Student: How does a small protein grip a site that mixes greasy leucine and phenylalanine side chains with polar histidines and exposed backbone? The target is the damage-inducible protein DinB from Alicyclobacillus, and the binder is a 69-residue minibinder.

Target: MTKAETYLGHWHAHRDVLTDLVKSVGEEHLSFQPWAGAMSFADLVWHIVSTGYFFADSAALGHLGMRPEKADLSTMSALESSISEWTQKTHDRISSMTDDQFANLVDMTQLFGAKLPATALLQTNLDHEIHHKGQLFVYARLCGADPLPFFVKRG

Starting binder: SAERARELLRRLIERVGGRHREEAEAVLGGPEAEMREVARRVARYYFLERDPNDPELERIVEEVIEALR

Backbone model:
């Protein structure tokens, strides 16, 4: 398997859970904030999705990429469409990378103060998604969602 | 440039609180490298760890990241 195929397998195992979480909380809780000033549930989902594309774009470019602007996320249909679109774009960006590109340094000086191998940058993306998805499980429980999906997809 | 780093830091100071504000104030008007480092760390926090829930701060964070090379 290529490095892109291996990474995408690991990444989708977590992203597919994100999609299940969104369905589990339902439309009435998309605006939920656990405290004043917190990201809403939908905003945190978008943060995961948009930042995922940012990391993939940076890895493919070899330097700081772009993070897409937030669309309207006020309905379940709009949120699910945005997740689907940007999940596919992120997948396509990573799947275009060769094994050599995974070893190449990506100039992330503006954000991390250093150049990082693309493989390390993409691992940071996975860590970041898992980190924030953990927060979304807390949101979901506070909203009364039960049962919740398993934290990672297998098979 | 030092002038741009100083301006971006000032805009950050007006909208952030706590230790981020204190750190930014401490380096304001000092060496460019210190201003850039603090601006980068503060912008990174709001870019990756916590959405500021403040559209103007969000814009400033994006500008800082773009401006620091």
């Amino acid at each position: 398997m290529t490095k892109a195929e291996t990474y995408l397998g690991h990444w989708h195992a977590h992203r597919d859970v994100l999609t299940d979480l969104v369905k589990s909380v339902g439309e009435e809780h998309l605006s939920f904030q656990p405290w004043a000033g917190a990201m809403s549930f939908a905003d945190l989902v978008w943060h995961i999705v948009s930042t995922g594309y940012f990391f993939a774009d940076s890895a493919a470019l070899g330097h700081l990429g772009m993070r897409p602007e937030k669309a309207d996320l006020s309905t379940m249909s709009a949120l699910e469409s945005s997740i689907s679109e940007w999940t596919q774009k992120t997948h396509d960006r990573i799947s275009s990378m060769t094994d050599d590109q995974f070893a190449n340094l990506v100039d992330m000086t503006q954000l991390f103060g250093a150049k990082l191998p693309a493989t390390a940058l993409l691992q940071t993306n996975l860590d970041h998604e898992i980190h924030h998805k953990g927060q979304l499980f807390v949101y979901a429980r506070l909203c009364g969602a039960d049962p919740l999906p398993f934290f990672v997809k297998r098979g | 440039s030092a002038e741009r780093a100083r301006e971006l830091l000032r805009r950050l100071i007006e909208r952030v609180g706590g230790r981020h504000r204190e750190e930014a104030e401490a380096v304001l008007g000092g060496p460019e490298a210190e201003m850039r480092e603090v601006a980068r760390r503060v912008a990174r926090y709001y870019f990756l760890e916590r959405d500021p829930n403040d559209p103007e701060l969000e814009r400033i964070v994006e500008e800082v990241i773009e401006a620091l090379r």

Tutor: It has to cover the nonpolar surface while leaving buried polar groups with hydrogen-bond partners. The starting design sets its third helix against the target's F54, F55, L111 and F112, with the helix end near the target's H47, H128 and H132. All the structures and outcomes here come from a model, so they are plausible but unmeasured.

Student: Take L48R/I65H/E66M. The binder's L48 rests on the target's F55 and F112, and its backbone hydrogen-bonds to those three histidines. I65 contacts target Q110 and L111, while E66 grazes Q110.

Tutor: Computed binding goes down sharply, and the model cannot place the binder reliably. Arginine plausibly brings a charge into an aromatic pocket, though three simultaneous substitutions blur the cause.

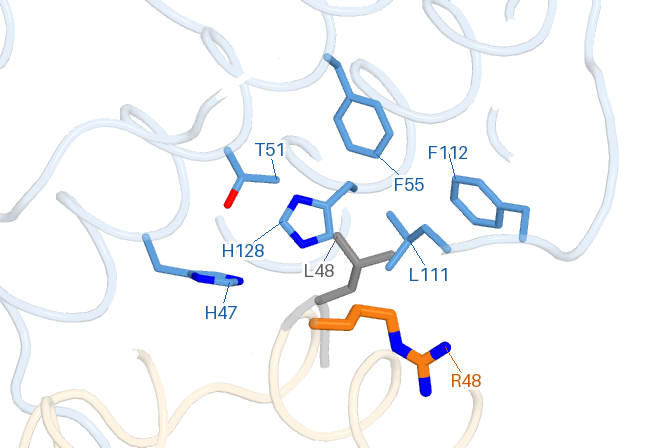
L48R, overlaid on the earlier pose near target F55, F112 and H128, with the old side chain gray, the new one orange and target residues blue. Here and below, any dashes link polar atoms that lie close in one sampled model; only those that persist from model to model count as bonds in the text.

Student: What about R44P/F47L/E49W? R44 lies against target L111 and F112 and hydrogen-bonds to L111's backbone. F47 packs against target F54, R67 and L111, and E49 skims H131 and H132.

Tutor: The predicted effect is strongly negative, with no dependable pose. Proline lacks the backbone NH a helix needs, so it may distort the main contact helix. Leucine also offers less surface than phenylalanine.

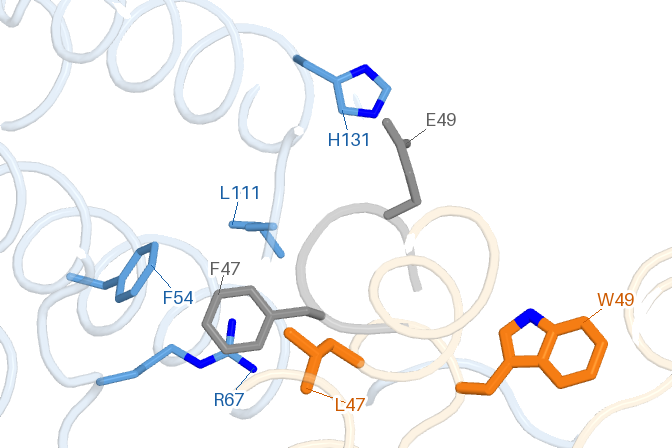
F47L and E49W, overlaid on the earlier pose beside target F54, R67, L111 and H131.

Student: In E14A/M35A/R44M, only R44 starts with steady target contacts, at L111 and F112.

Tutor: This candidate is predicted to bind far worse, and its placement is uncertain. Methionine cannot make arginine's hydrogen bond, but the alanines might instead weaken the binder's own fold. The contacts don't settle it.

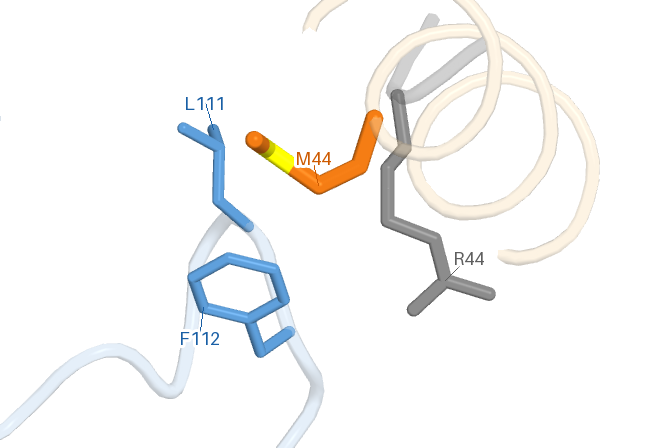
R44M beside target L111 and F112.

Student: And R40I/L48I/L68E? R40 lies along target Q110, L111 and G113, L48 sits against F55 and F112, and L68 just reaches Q110.

Tutor: Computed binding drops steeply, leaving no trustworthy arrangement. Isoleucine branches close to the backbone, so it may lack the reach of R40 and fit differently from L48 despite being equally greasy.

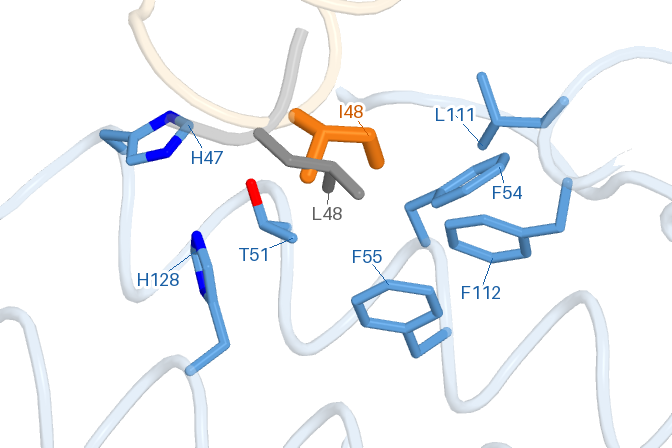
L48I among target H47, F55, F112 and H128.

Student: R44L/E66M changes the arginine on target L111 and F112, plus the glutamate at the edge of Q110.

Tutor: The pair is predicted to diminish binding greatly, and no clear pose emerges. Leucine suits nonpolar neighbors in principle, so its shorter, branched shape may be the problem, or E66M may be.

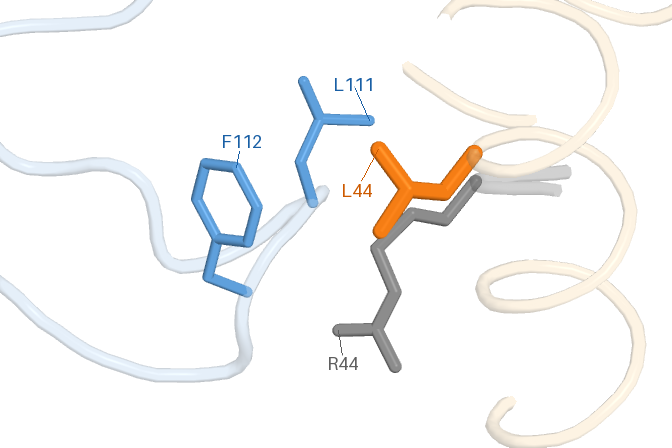
R44L next to target L111 and F112.

Student: How does R44M/R50P/N53G fare? R44 has those same contacts, R50 has no steady partner, and N53 brushes target Q33, G37 and A38.

Tutor: Computed binding goes up, and this becomes the baseline. M44 keeps the packing on L111 and F112, while the binder's R40 now hydrogen-bonds to both their backbones. P50 settles against target M39 and H47, and G53 makes a backbone-to-backbone hydrogen bond with G37. L48 adds packing on H128, although the binder's D51 leaves M39.

Student: So methionine is better at 44?

Tutor: That isn't isolated, and it also appears in an earlier losing candidate. Proline's rigidity and glycine's freedom may together shape the loop to fit the target.

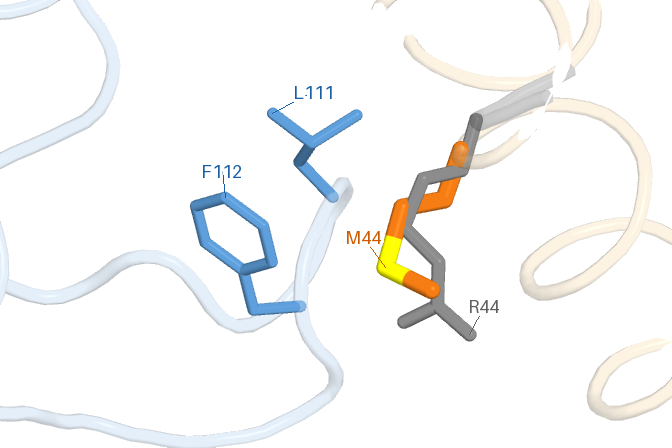
R44M against target L111 and F112.

Student: From that baseline, consider M35K/P52S. M35 has no lasting target contact, and P52 lightly touches target G37.

Tutor: The predicted effect is negative, and large. K35 stays off the target, S52 skims G37, A38 and M39, and the binder's I65 loses its backbone hydrogen bond to Q110. Both candidates that replace M35 fare badly, so it may support the binder's fold.

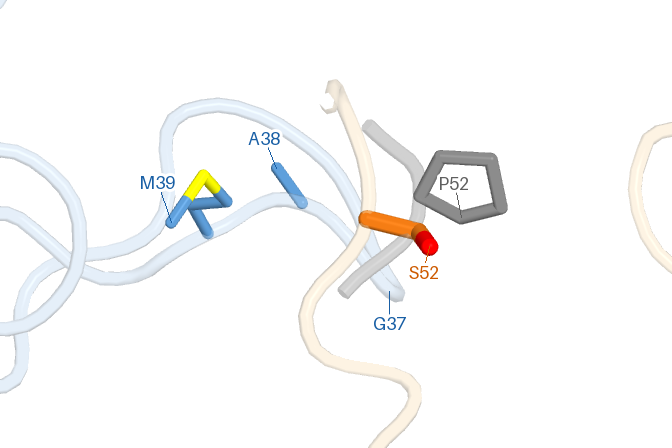
P52S near target G37, A38 and M39.

Student: In G53W/E58L, G53 holds the backbone bond to target G37, and E58 has no steady partner.

Tutor: It is predicted to bind much worse. W53 keeps that bond and adds packing on target M39, while L58 grazes R67. However, the binder's F47 and I65 lose their backbone hydrogen bonds to R67 and Q110. The added bulk may nudge the binder out of register.

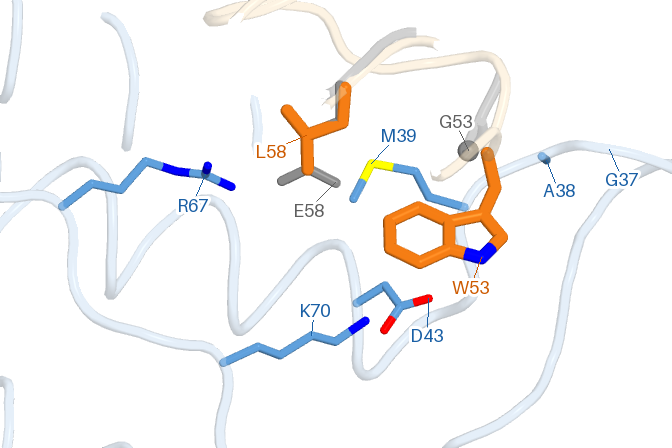
G53W and E58L with target G37, M39, R67 and K70.

Student: What of E49D/E58K/R69D? In the baseline, E49 packs on and hydrogen-bonds to target H131. E58 is free, and R69 rests on Q110.

Tutor: Computed binding falls a long way, without a reliable pose. Aspartate is one carbon shorter than glutamate and may not reach H131, though the two charge reversals could matter as much.

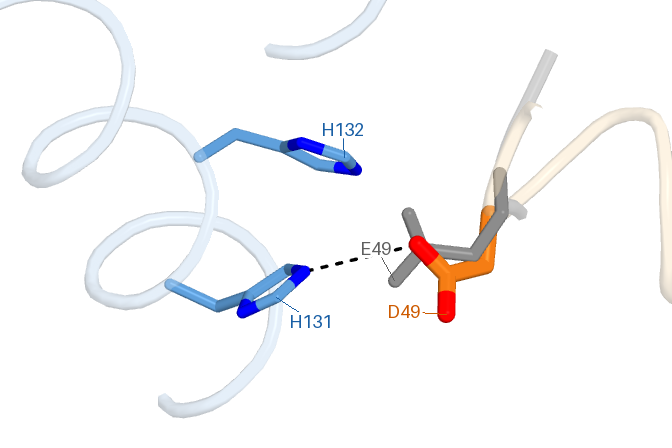
E49D beside target H131 and H132.

Student: E49F/P50Q/G53A alters three loop residues, which contact target H131, M39 and H47, and G37, respectively.

Tutor: The predicted effect is heavily negative, and the model finds no convincing placement. Phenylalanine cannot replace glutamate's hydrogen bond, and losing both proline and glycine probably changes the loop's preferred shape.

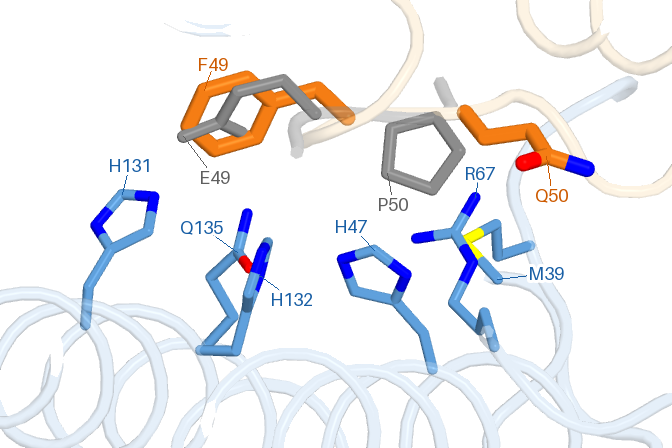
E49F and P50Q, overlaid on the earlier pose near target M39, H47 and H131.

Student: Then M44E/L48Y? M44 covers target L111 and F112. L48 packs on F55, F112 and H128, with backbone bonds to the three histidines.

Tutor: This is predicted to diminish binding substantially. E44 keeps F112 but loses L111. Y48 retains the packing but loses the hydrogen bond to H128, while the binder's F47 picks up target T51. A carboxylate probably suits the greasy patch poorly, and tyrosine may crowd the helix end.

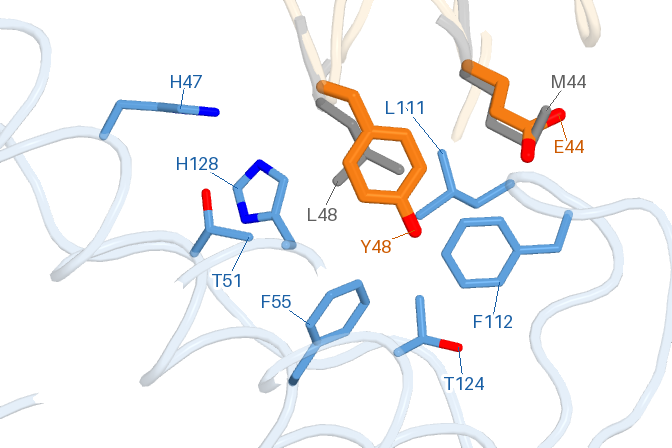
L48Y and M44E among target F55, L111, F112 and H128.

Student: F47R/E49N replaces the ring lying on target F54, R67 and L111, and the glutamate bonded to H131.

Tutor: Computed binding goes far down, and the pose is unresolved. Arginine would put a positive charge beside the target's R67, and asparagine may be too short for H131.

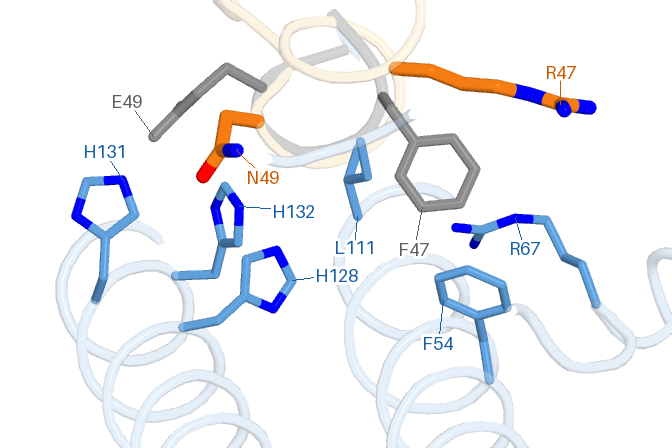
F47R and E49N near target F54, R67, L111 and H131.

Student: F47L/E66L/R69Q changes that ring too, along with E66, which grazes target Q110, and R69, which packs on it.

Tutor: The candidate is predicted to bind far worse, with no credible pose. Leucine may be too small to span F54, R67 and L111, although F47 never changes alone.

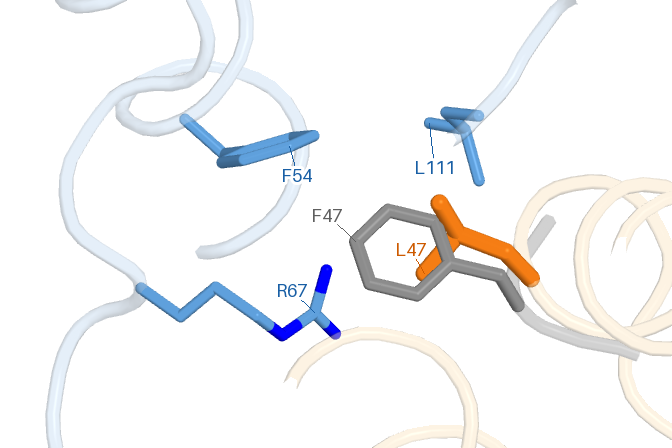
F47L facing target F54, R67 and L111.

Student: How about M44N/E58K? M44 sits on target L111 and F112, and E58 has no regular contact.

Tutor: The predicted effect is severely negative, and the binder finds no definite position. Short, polar asparagine would cover that patch poorly. Still, every candidate replacing E58 also loses, so E58K may contribute.

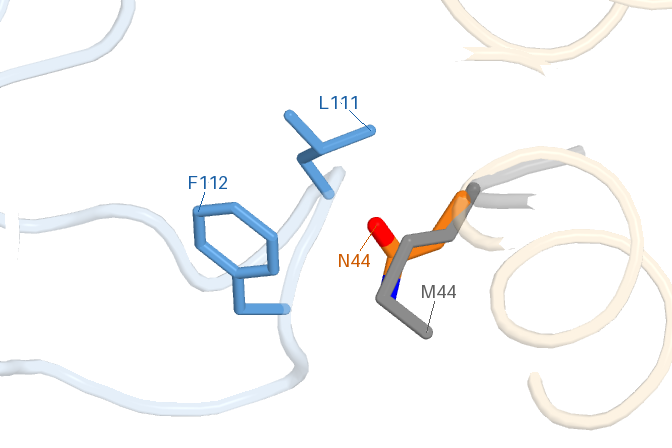
M44N beside target L111 and F112.

Student: M44W/L48N/I65Y changes three nonpolar residues that together touch target F55, Q110, L111, F112 and H128.

Tutor: Computed binding plunges, and no pose is convincing. Two large rings may crowd L111, while asparagine gives up leucine's greasy contact with the phenylalanines.

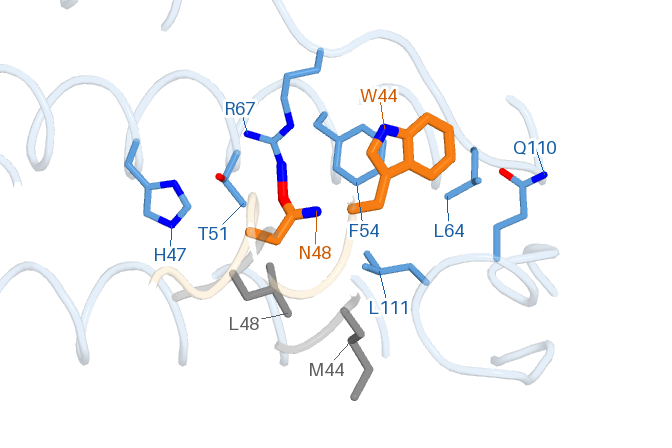
L48N and M44W with target H47, F54, Q110 and L111.

Student: Consider R40K/P50E/I65R. R40 bonds to the backbone of target L111 and F112, P50 packs on M39 and H47, and I65 contacts Q110 and L111.

Tutor: It is predicted to bind much worse, and the binder shifts. K40 has no steady contact, E50 keeps only M39, and R65 merely brushes F54, L64 and Q110. The binder's D51 gains packing on H47 and a salt bridge to R67, evidently too little to compensate. Lysine keeps the charge but lacks arginine's broad array of hydrogen-bond donors, which may matter here.

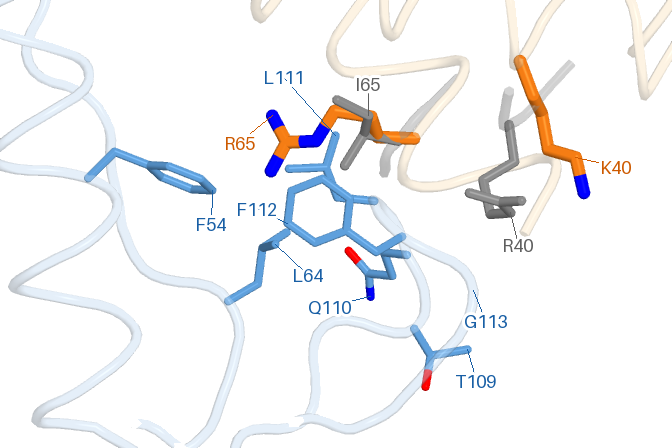
R40K and I65R near target F54, Q110, L111 and F112.

Student: In R40K/M44F/L68I, R40 and M44 both meet target L111 and F112, and L68 is on the fringe of Q110.

Tutor: Computed binding goes down markedly, with no reliable placement. Lysine may again miss the backbone carbonyls, and a rigid ring at 44 may adapt less well than methionine.

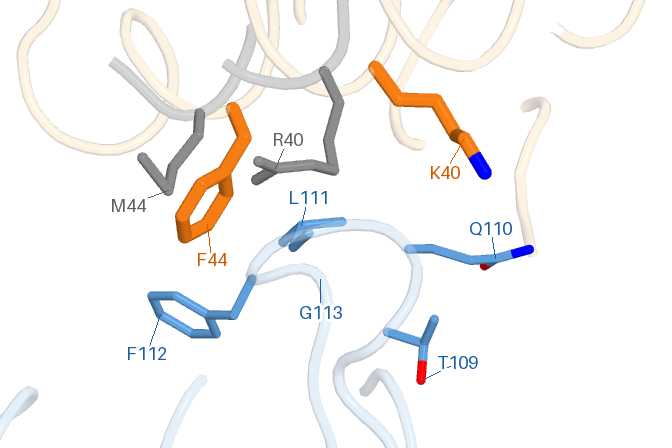
R40K and M44F along target Q110, L111, F112 and G113.

Student: And P52S/P55E? P52 lightly touches target G37, and P55 has no steady contact.

Tutor: The pair is predicted to boost binding, so it becomes the baseline. S52 skims G37, A38 and M39, E55 just reaches target K70, and the binder's E62 gains a salt bridge with R67. Extra negative charge near those basic residues may help, as may freeing the backbone of two prolines. Since P52S also accompanies M35K in a losing candidate, its effect may depend on context, or M35K may explain that loss.

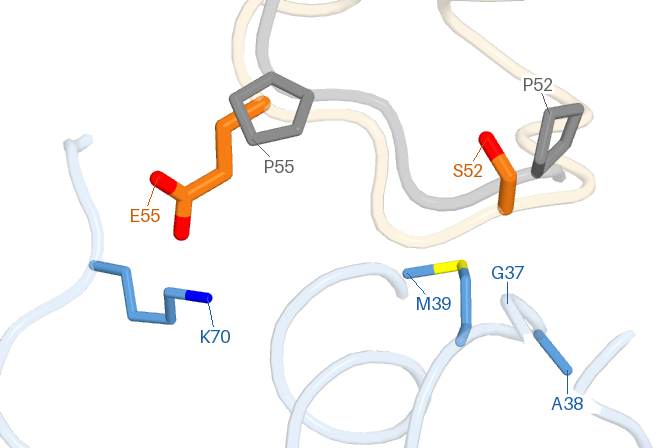
P52S and P55E near target G37, A38, M39 and K70.

Student: Which design is best overall?

Tutor: That one, carrying R44M/R50P/P52S/N53G/P55E. It has a confidently modelled interface and is predicted to bind far better than the start.

Final binder: SAERARELLRRLIERVGGRHREEAEAVLGGPEAEMREVARRVAMYYFLEPDSGDEELERIVEEVIEALR

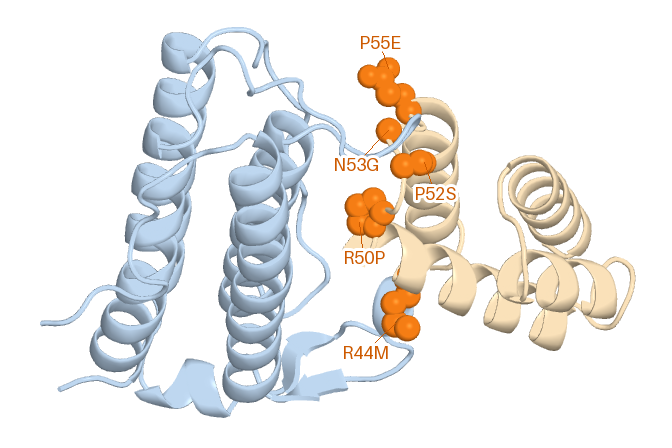
The whole final complex, with the target pale blue, the binder pale orange and side chains that differ from the start as orange spheres.

Student: So what does this target want from a binder?

Tutor: The predictions favor a closely fitted nonpolar core: flexible methionine at binder position 44 on target L111 and F112, phenylalanine at 47 on F54 and R67, leucine at 48 on F55 and F112, and isoleucine at 65 on L111. Around it, they favor arginine at 40 for the target's exposed backbone, the backbone of 48 facing the histidines, glutamate at 49 for H131 and at 62 for R67, and arginine at 69 on Q110. In the loop, proline at 50 and glycine at 53 suit the target's M39 and G37.

They disfavor charged or oversized side chains in that core, proline within the contact helix, shorter substitutes at 40 and 49, and possibly changes to M35 or E58. Because every substitution comes with others, these single-position preferences remain inferences.